# Mutating a nanobody against a bacterial DUF4145 domain-containing protein

Target, a bacterial DUF4145 domain-containing protein: MLDGITMERRAQIDVVSDFLSQAERLLSTKNVHPAAPTVIIGASLEEFLRNWIEEVGLSLGNKKLSLDAYATILREAELIAKQDIKDITSWSGLRNHAAHGEWGEVQDKQRINLMLEGVNLFMRKYGGRNS

Starting nanobody, numbered sequentially along the chain: EVQLLESGGGLVQPGGSLRLSCAASGRTVSELRMAWFRQAPGKERELVSEITKSGRTKYADSVKGRFTISRDNSKNTLYLQMNSLKPEDTAVYYCNAVDVNDYGTSLYWGQGTLVTVSS

The predicted pose of the binder on its target:
């Protein structure tokens, strides 16, 4: 493993990417409330960040395990940019609304599609080696 | 490709000092987040110290005040100065680098260097 991410992390990124494809299909389904794909997108991002933190051996400390906590840990290590914190905080808010039954806050499919596109781009930037 | 080559491990008495080196190639050390990890027999690998691209440092509580992480850009090398060594510092020490660039994110490890602190 001289020039890339571990085989374990690559396999996990593939699984998370498949979940994001499923969220995309749910967003295109007329009888599915956008809260469902929103939860999937948020959970997928959470798993991606947690695996990354574990792979590089960063400490989770005593904090509750959340998207915002994971983003702070990665930002303090300077592995993600300040703009990424803003993006993750916005996505965390949407995921929390969806998960807590505040579905009026995630009614707009276009907003959730932008979240999906943003998370996909974030994971593409940080999730693998490009040739 | 970043390649990392550790050196400087060995046998030392309690209270002694060692300096570990990690020579990097392929990228400059100031463009990487770098760290030292250690793994004692029968224990999980743990973070010892890290240095960010901007030069901010962090230390595990167990080594604060005794260990110092640094880098020398002219030699493209990461260092760990270990003072006041204790038997519990006995472990294989690993150099680690995370490269986040326009092409993605890559993680690199050295081969490890053994440090034995024996009374």
């Amino acid at each position: 493993m001289l020039d890339g991410i571990t085989m374990e992390r690559r396999a996990q990124i593939d699984v998370v990417s498949d979940f994001l494809s499923q969220a995309e299909r749910l967003l295109s389904t007329k009888n599915v409330h956008p809260a469902a794909p929103t939860v999937i997108i948020g959970a997928s991002l959470e798993e991606f960040l947690r695996n990354w933190i574990e792979e590089v051996g960063l400490s989770l400390g005593n904090k509750k395990l959340s998207l915002d906590a994971y983003a702070t840990i990665l930002r303090e290590a300077e592995l993600i940019a300040k703009q990424d914190i803003k993006d993750i905080t916005s996505w965390s808010g949407l995921r929390n609304h969806a998960a807590h039954g505040e579905w009026g806050e995630v009614q707009d499919k276009q907003r959730i599609n932008l979240m999906l596109e943003g998370v996909n781009l974030f994971m593409r930037k940080y999730g693998g080696r490009n040739s | 490709e970043v390649q990392l080559l550790e050196s400087g491990g060995g046998l030392v008495q309690p209270g002694g000092s060692l300096r570990l080196s990690c020579a990097a190639s392929g990228r400059t050390v100031s463009e990487l987040r770098m760290a030292w990890f250690r793994q004692a027999p029968g224990k999980e690998r743990e973070l010892v110290s890290e240095i960010t691209k901007s030069g901010r440092t962090k230390y595990a509580d167990s080594v604060k005040g005794r260990f110092t992480i640094s880098r020398d850009n002219s030699k493209n090398t990461l260092y760990l100065q270990m003072n006041s060594l204790k038997p519990e510092d006995t472990a294989v020490y690993y150099c680690n680098a995370v490269d986040v660039n326009d092409y993605g994110t890559s993680l690199y490890w050295g081969q490890g260097t053994l440090v034995t602190v024996s009374s």

All structures and binding changes here are computed predictions, not measurements.

## 1. S54R and G104A

Does S54R with G104A strengthen the binder's hold on the target?

Prediction: No, binding gets much weaker. In the starting design, our initial reference, the binder's CDR2 residue Ser54 hydrogen-bonds to target Glu78 through both backbone and side chain, while Gly104 in CDR3 grazes target Lys125 and Gly128. The variant cannot be placed reliably. Arginine complements glutamate in charge but may be too long for serine's close-range bond; either mutation could be responsible.

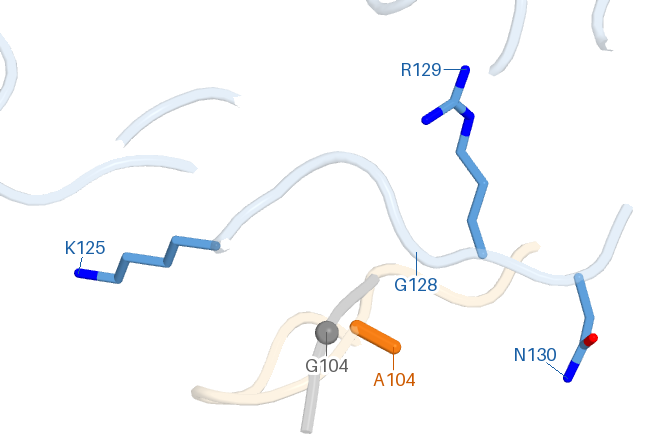
G104A near target Lys125, Gly128, Arg129 and Asn130, with the old residue gray, the new one orange and target residues blue. In every panel, a dashed line is a polar contact in that particular model; only those that persist from model to model count as bonds in the text.

## 2. E50R and S54W

Is E50R with S54W likely to make the binder stickier?

Prediction: No, likely far less sticky. The binder's Glu50, in CDR2, lightly touches target Leu58 and Ala77. Arginine keeps a charge beside these nonpolar residues, while tryptophan replaces the hydroxyl facing target Glu78 with a bulky ring. No dependable binding arrangement emerges, and the two effects cannot be separated.

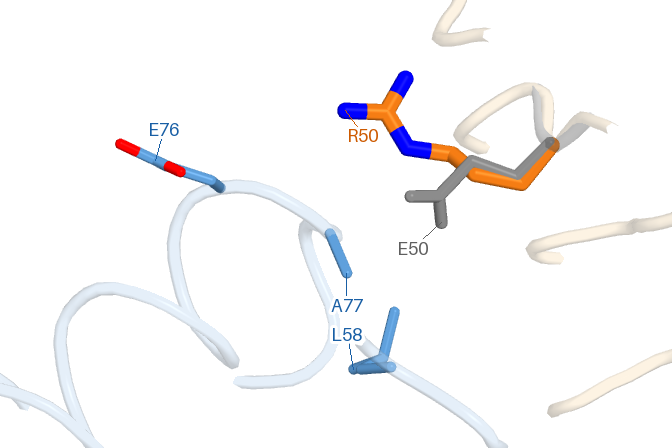
E50R overlaid on the reference pose, beside target Leu58, Glu76 and Ala77.

## 3. R33I and S54P

What is the verdict on R33I with S54P: tighter, looser or the same binding?

Prediction: Much looser. In the reference, the binder's CDR1 residue Arg33 rests against target Leu79. Isoleucine suits a leucine neighbor but has less reach. Proline has neither serine's hydroxyl nor its backbone NH to offer target Glu78. Either change might explain why the variant's position is uncertain.

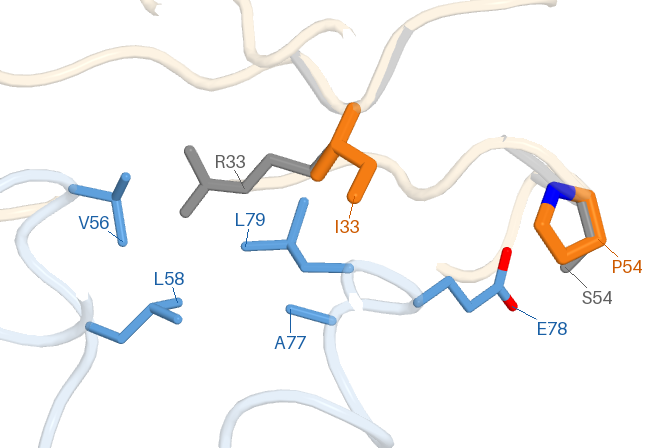
R33I and S54P overlaid on the reference pose, near target Val56, Ala77, Glu78 and Leu79.

## 4. S54D and R56Y

What would you expect S54D with R56Y to do to binding strength?

Prediction: Probably weaken it greatly. The binder's Arg56, in CDR2, forms a salt bridge with target Glu78 and a hydrogen bond to the backbone of target Glu76. Tyrosine removes that positive charge, and Asp54 adds a negative one. Repulsion from this acidic patch is plausible, though there is no trustworthy model of the complex to show it.

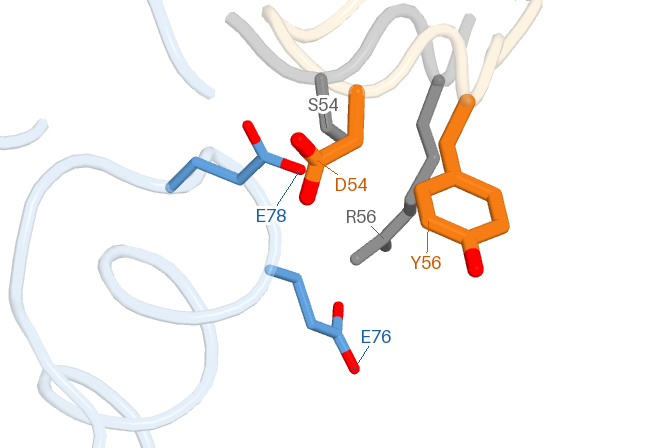
S54D and R56Y with target Glu76 and Glu78.

## 5. G104L and L107I

Does the G104L, L107I variant improve binding to the target?

Prediction: No, it is a regression. The binder's CDR3 residue Leu107 lies against Glu55 and Val56 in a target helix. Isoleucine is similarly greasy but branches nearer the backbone, which could alter the fit. Leu104 adds bulk where glycine skims the target. The variant's placement is unclear, and so is each mutation's share of the loss.

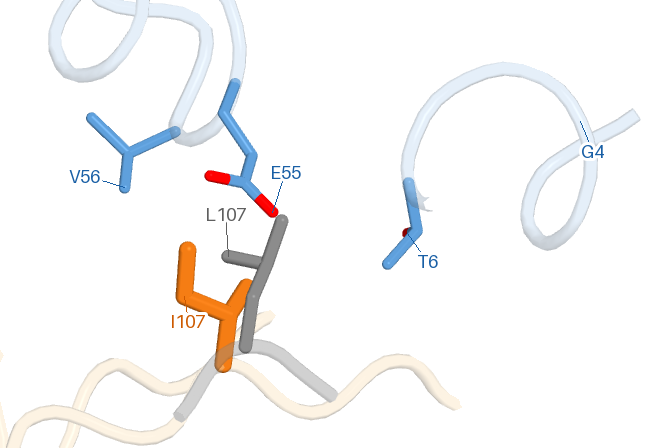
L107I near target Gly4, Thr6, Glu55 and Val56.

## 6. S54V and S106R

Does S54V with S106R strengthen the binder's hold?

Prediction: No, binding gets far weaker, with no convincing docked arrangement. Valine is fairly small but cannot reproduce the side-chain hydrogen bond from binder Ser54 to target Glu78. The binder's Ser106, in CDR3, brushes target Arg129, so arginine here could also bring like charges together.

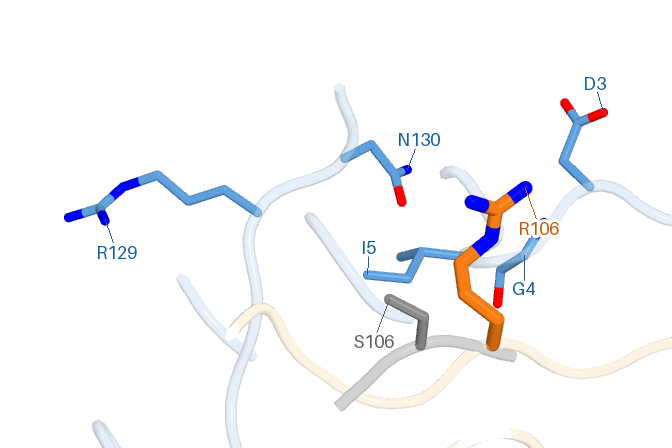
S106R near target Asp3, Ile5, Arg129 and Asn130.

## 7. R33S and D102N

Is R33S with D102N likely to make the binder stickier?

Prediction: No, likely much less sticky. Serine is probably too short to cover target Leu79 as binder Arg33 does. The binder's Asp102, in CDR3, has no persistent target contact, which makes position 33 the more obvious suspect. However, the variant docks without confidence, and an effect on CDR3's shape remains possible.

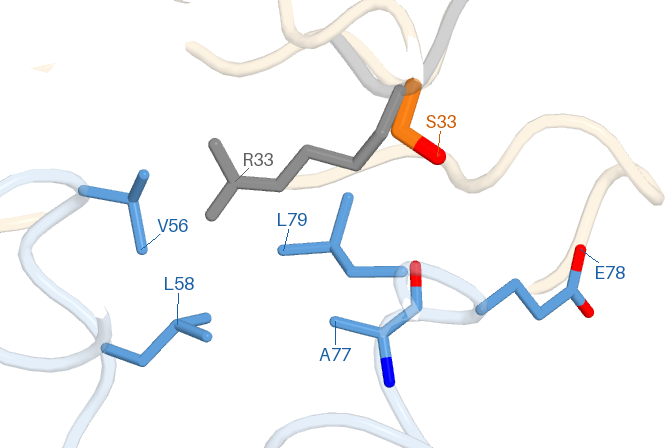
R33S overlaid on the reference pose, near target Val56, Leu58, Glu78 and Leu79.

## 8. R33G and K53W

Is binding tighter, looser or the same with R33G and K53W?

Prediction: Far looser. Glycine removes the binder side chain that meets target Leu79. The binder's Lys53, in CDR2, bonds to target Glu78 through its backbone. Tryptophan could in principle keep that bond, but adds bulk and removes a positive charge near the acid. The complex is too uncertain to distinguish these explanations.

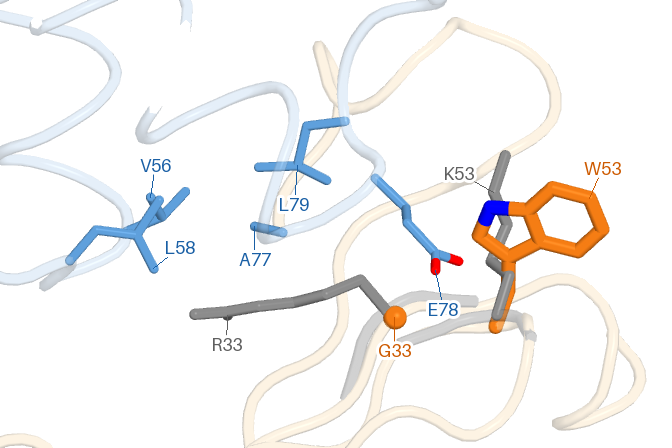
R33G and K53W overlaid on the reference pose, near target Val56, Ala77, Glu78 and Leu79.

## 9. Y103R

What, if anything, would you expect Y103R to do to binding?

Prediction: Probably nothing. The binder's Tyr103, in CDR3, only skims target Gly128, Arg129 and Asn130. Arg103 makes a backbone hydrogen bond to target Arg129, without a clear benefit. The aromatic ring seems dispensable, and the starting design remains the reference.

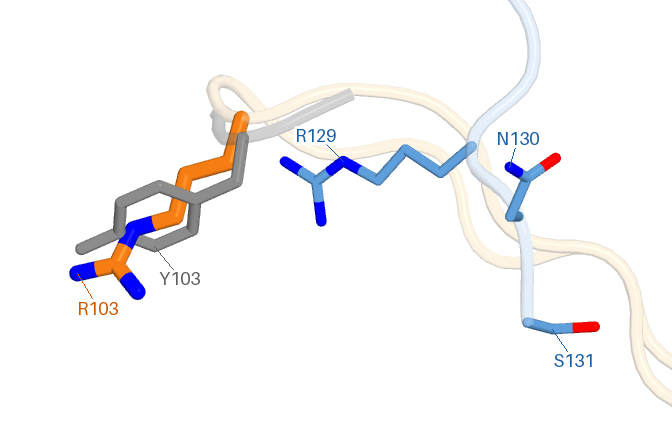
Y103R beside target Arg129, Asn130 and Ser131.

## 10. V100F and G104T

Does the V100F, G104T variant improve binding?

Prediction: No, it is a large regression. The binder's CDR3 residue Val100 nestles against target Tyr126. Phenylalanine could pair with that ring but needs more room, while threonine restricts the backbone at position 104. No reliable complex results, and either mutation could be disrupting the loop's fit.

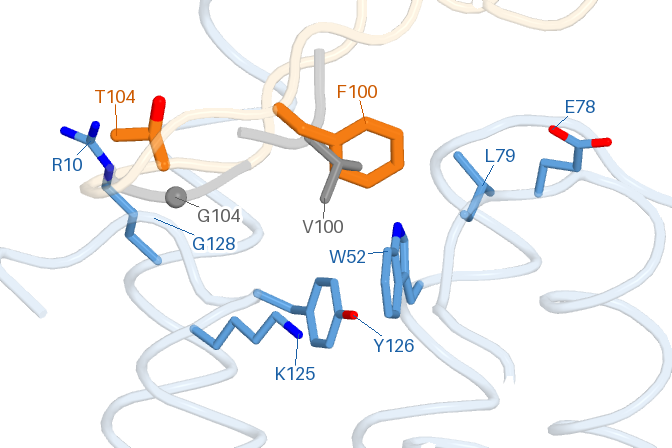
V100F and G104T near target Trp52, Leu79, Lys125, Tyr126 and Gly128.

## 11. D102G and Y103R

Does D102G with Y103R strengthen the binder's hold?

Prediction: Yes, it strengthens binding. Binder Gly102 now grazes target Lys125, where aspartate had no lasting contact, and Arg103 only lightly touches target Lys125, Gly128 and Arg129. New backbone-to-backbone hydrogen bonds join binder Gly104 to target Lys125 and binder Thr105 to target Tyr126.

Since Y103R alone is neutral, D102G appears to matter, by itself or together with the arginine. Glycine's flexibility may let CDR3 settle against the end of the target helix. Both mutations carry forward into the new reference.

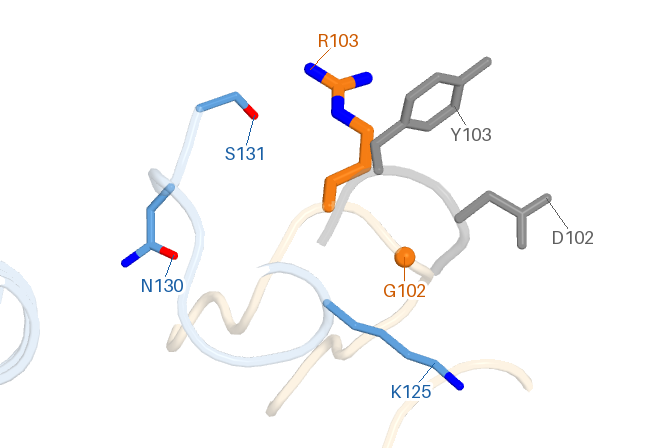
D102G and Y103R near target Lys125, Asn130 and Ser131.

## 12. G104D

Is G104D likely to make the binder stickier?

Prediction: No, likely far less sticky. In the reference, binder Gly104 bonds to the backbone of target Lys125. Aspartate might seem a good partner for lysine, yet the variant finds no well-defined position. Alanine, leucine and threonine here also accompany losses, and this single mutation suggests that the close backbone approach needs glycine's small size or flexibility.

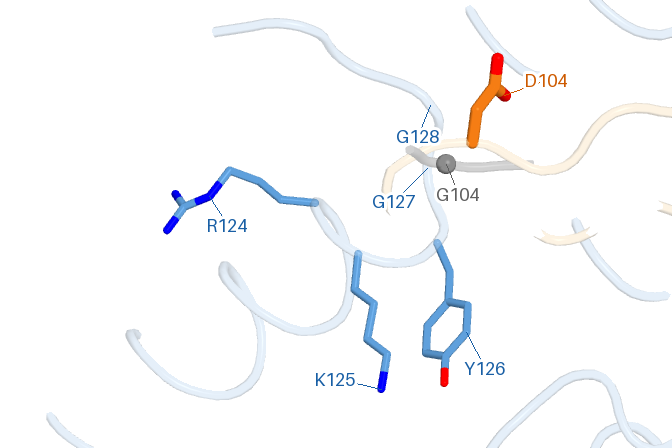
G104D beside the target stretch from Arg124 to Gly128.

## 13. N101D

What is the verdict on N101D: tighter, looser or the same binding?

Prediction: Tighter. The binder's Asn101, in CDR3, has no stable target contact, whereas Asp101 forms a salt bridge with target Arg129. The two side chains are nearly the same size, so the added charge is the likely cause. Binder Thr105 also trades its backbone-to-backbone bond with target Tyr126 for bonds with target Gly127 and Arg129. N101D joins the reference.

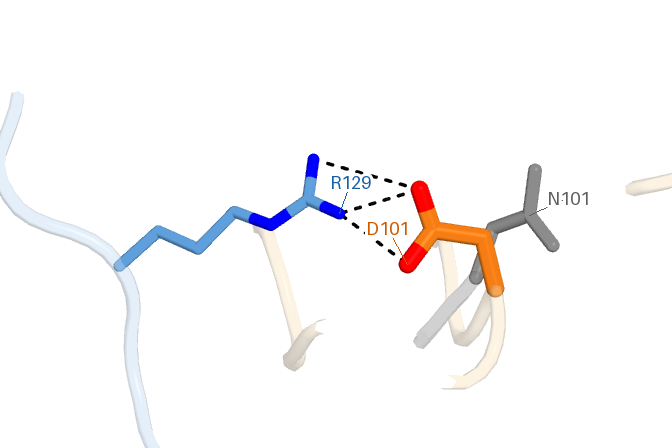
N101D with target Arg129.

## 14. E50M and S106G

What would you expect E50M with S106G to do to binding strength?

Prediction: Probably strengthen it. Binder Met50 fits against target Leu58 and Ala77, which glutamate hardly reaches; a flexible, nonpolar side chain suits this patch. Binder Gly106, like serine, only brushes target Arg129. That arginine, however, gains a salt bridge and backbone hydrogen bond from binder Asp99, plus a hydrogen bond from binder Tyr108, perhaps because CDR3 can bend differently.

In exchange, binder Arg56 loses its salt bridge with target Glu78, binder Thr105 its packing against target Trp52, and binder Leu107 its packing against target Val56. Neither mutation can be credited alone, and both enter the reference.

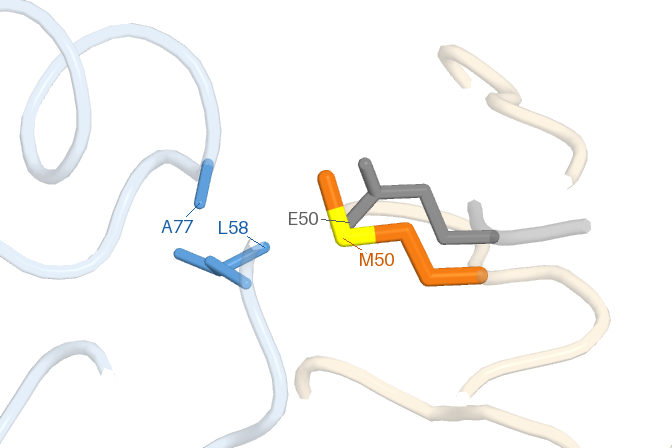
E50M beside target Leu58 and Ala77.

## 15. V100Y

Does the V100Y variant improve binding?

Prediction: No, it is a large regression. In the reference, binder Val100 sits against both target Leu79 and Tyr126. Tyr100 loses that packing and merely grazes target Arg129. Together with the phenylalanine variant, this suggests a space that fits a compact hydrophobic side chain better than a ring. Valine stays.

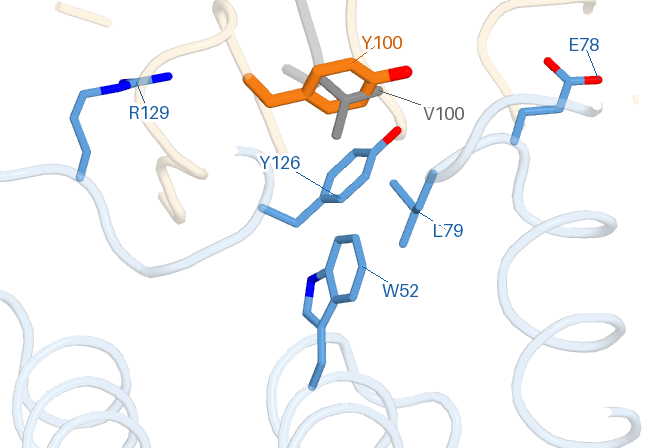
V100Y near target Trp52, Leu79, Tyr126 and Arg129.

## The best design and what the target favors

The best design is variant 14, carrying E50M, N101D, D102G, Y103R and S106G: EVQLLESGGGLVQPGGSLRLSCAASGRTVSELRMAWFRQAPGKERELVSMITKSGRTKYADSVKGRFTISRDNSKNTLYLQMNSLKPEDTAVYYCNAVDVDGRGTGLYWGQGTLVTVSS

It is predicted to bind far better than the starting nanobody, although its modelled interface is only moderately confident.

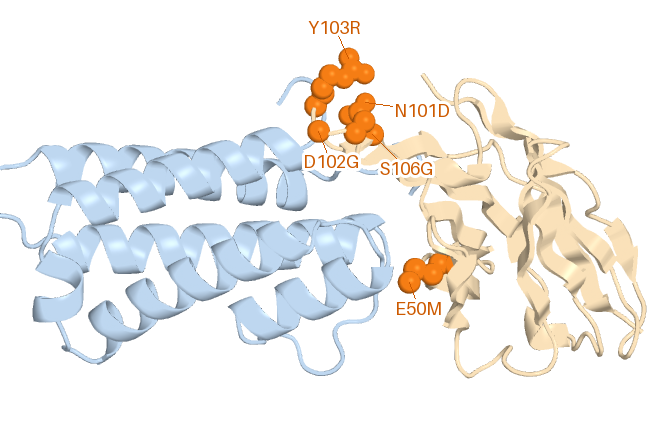
The final complex, with the target pale blue, the binder pale orange and side chains that differ from the start as orange spheres.

The predictions favor hydrogen-bonding partners for target Glu78, supplied by binder Thr52, Ser54 and the Lys53 backbone. They also favor keeping binder Arg33, which lies against target Leu79 and bonds to the backbone of target Val56. Every replacement of Arg33 or Ser54 fares much worse, though always alongside another mutation.

On the target's nonpolar surface, the predictions favor well-fitted hydrophobic side chains: binder Met50 against Leu58 and Ala77, Val98 against Val56 and Leu79, and Val100 against Leu79 and Tyr126. Binder Phe37 and Leu47 cover target Gly57, while binder Leu107 meets target Glu55 and binder Trp109 meets target Leu2.

Along target Lys125 to Arg129, they favor a flexible CDR3, with glycines at 102, 104 and possibly 106, and backbone bonds from binder Gly104 and Thr105. Target Arg129 is well served by the binder's acidic Asp99 and Asp101, supported by Tyr108.

The predictions argue most directly against an aromatic ring at binder position 100 or a side chain at 104, and more tentatively against giving up Arg33 or Ser54.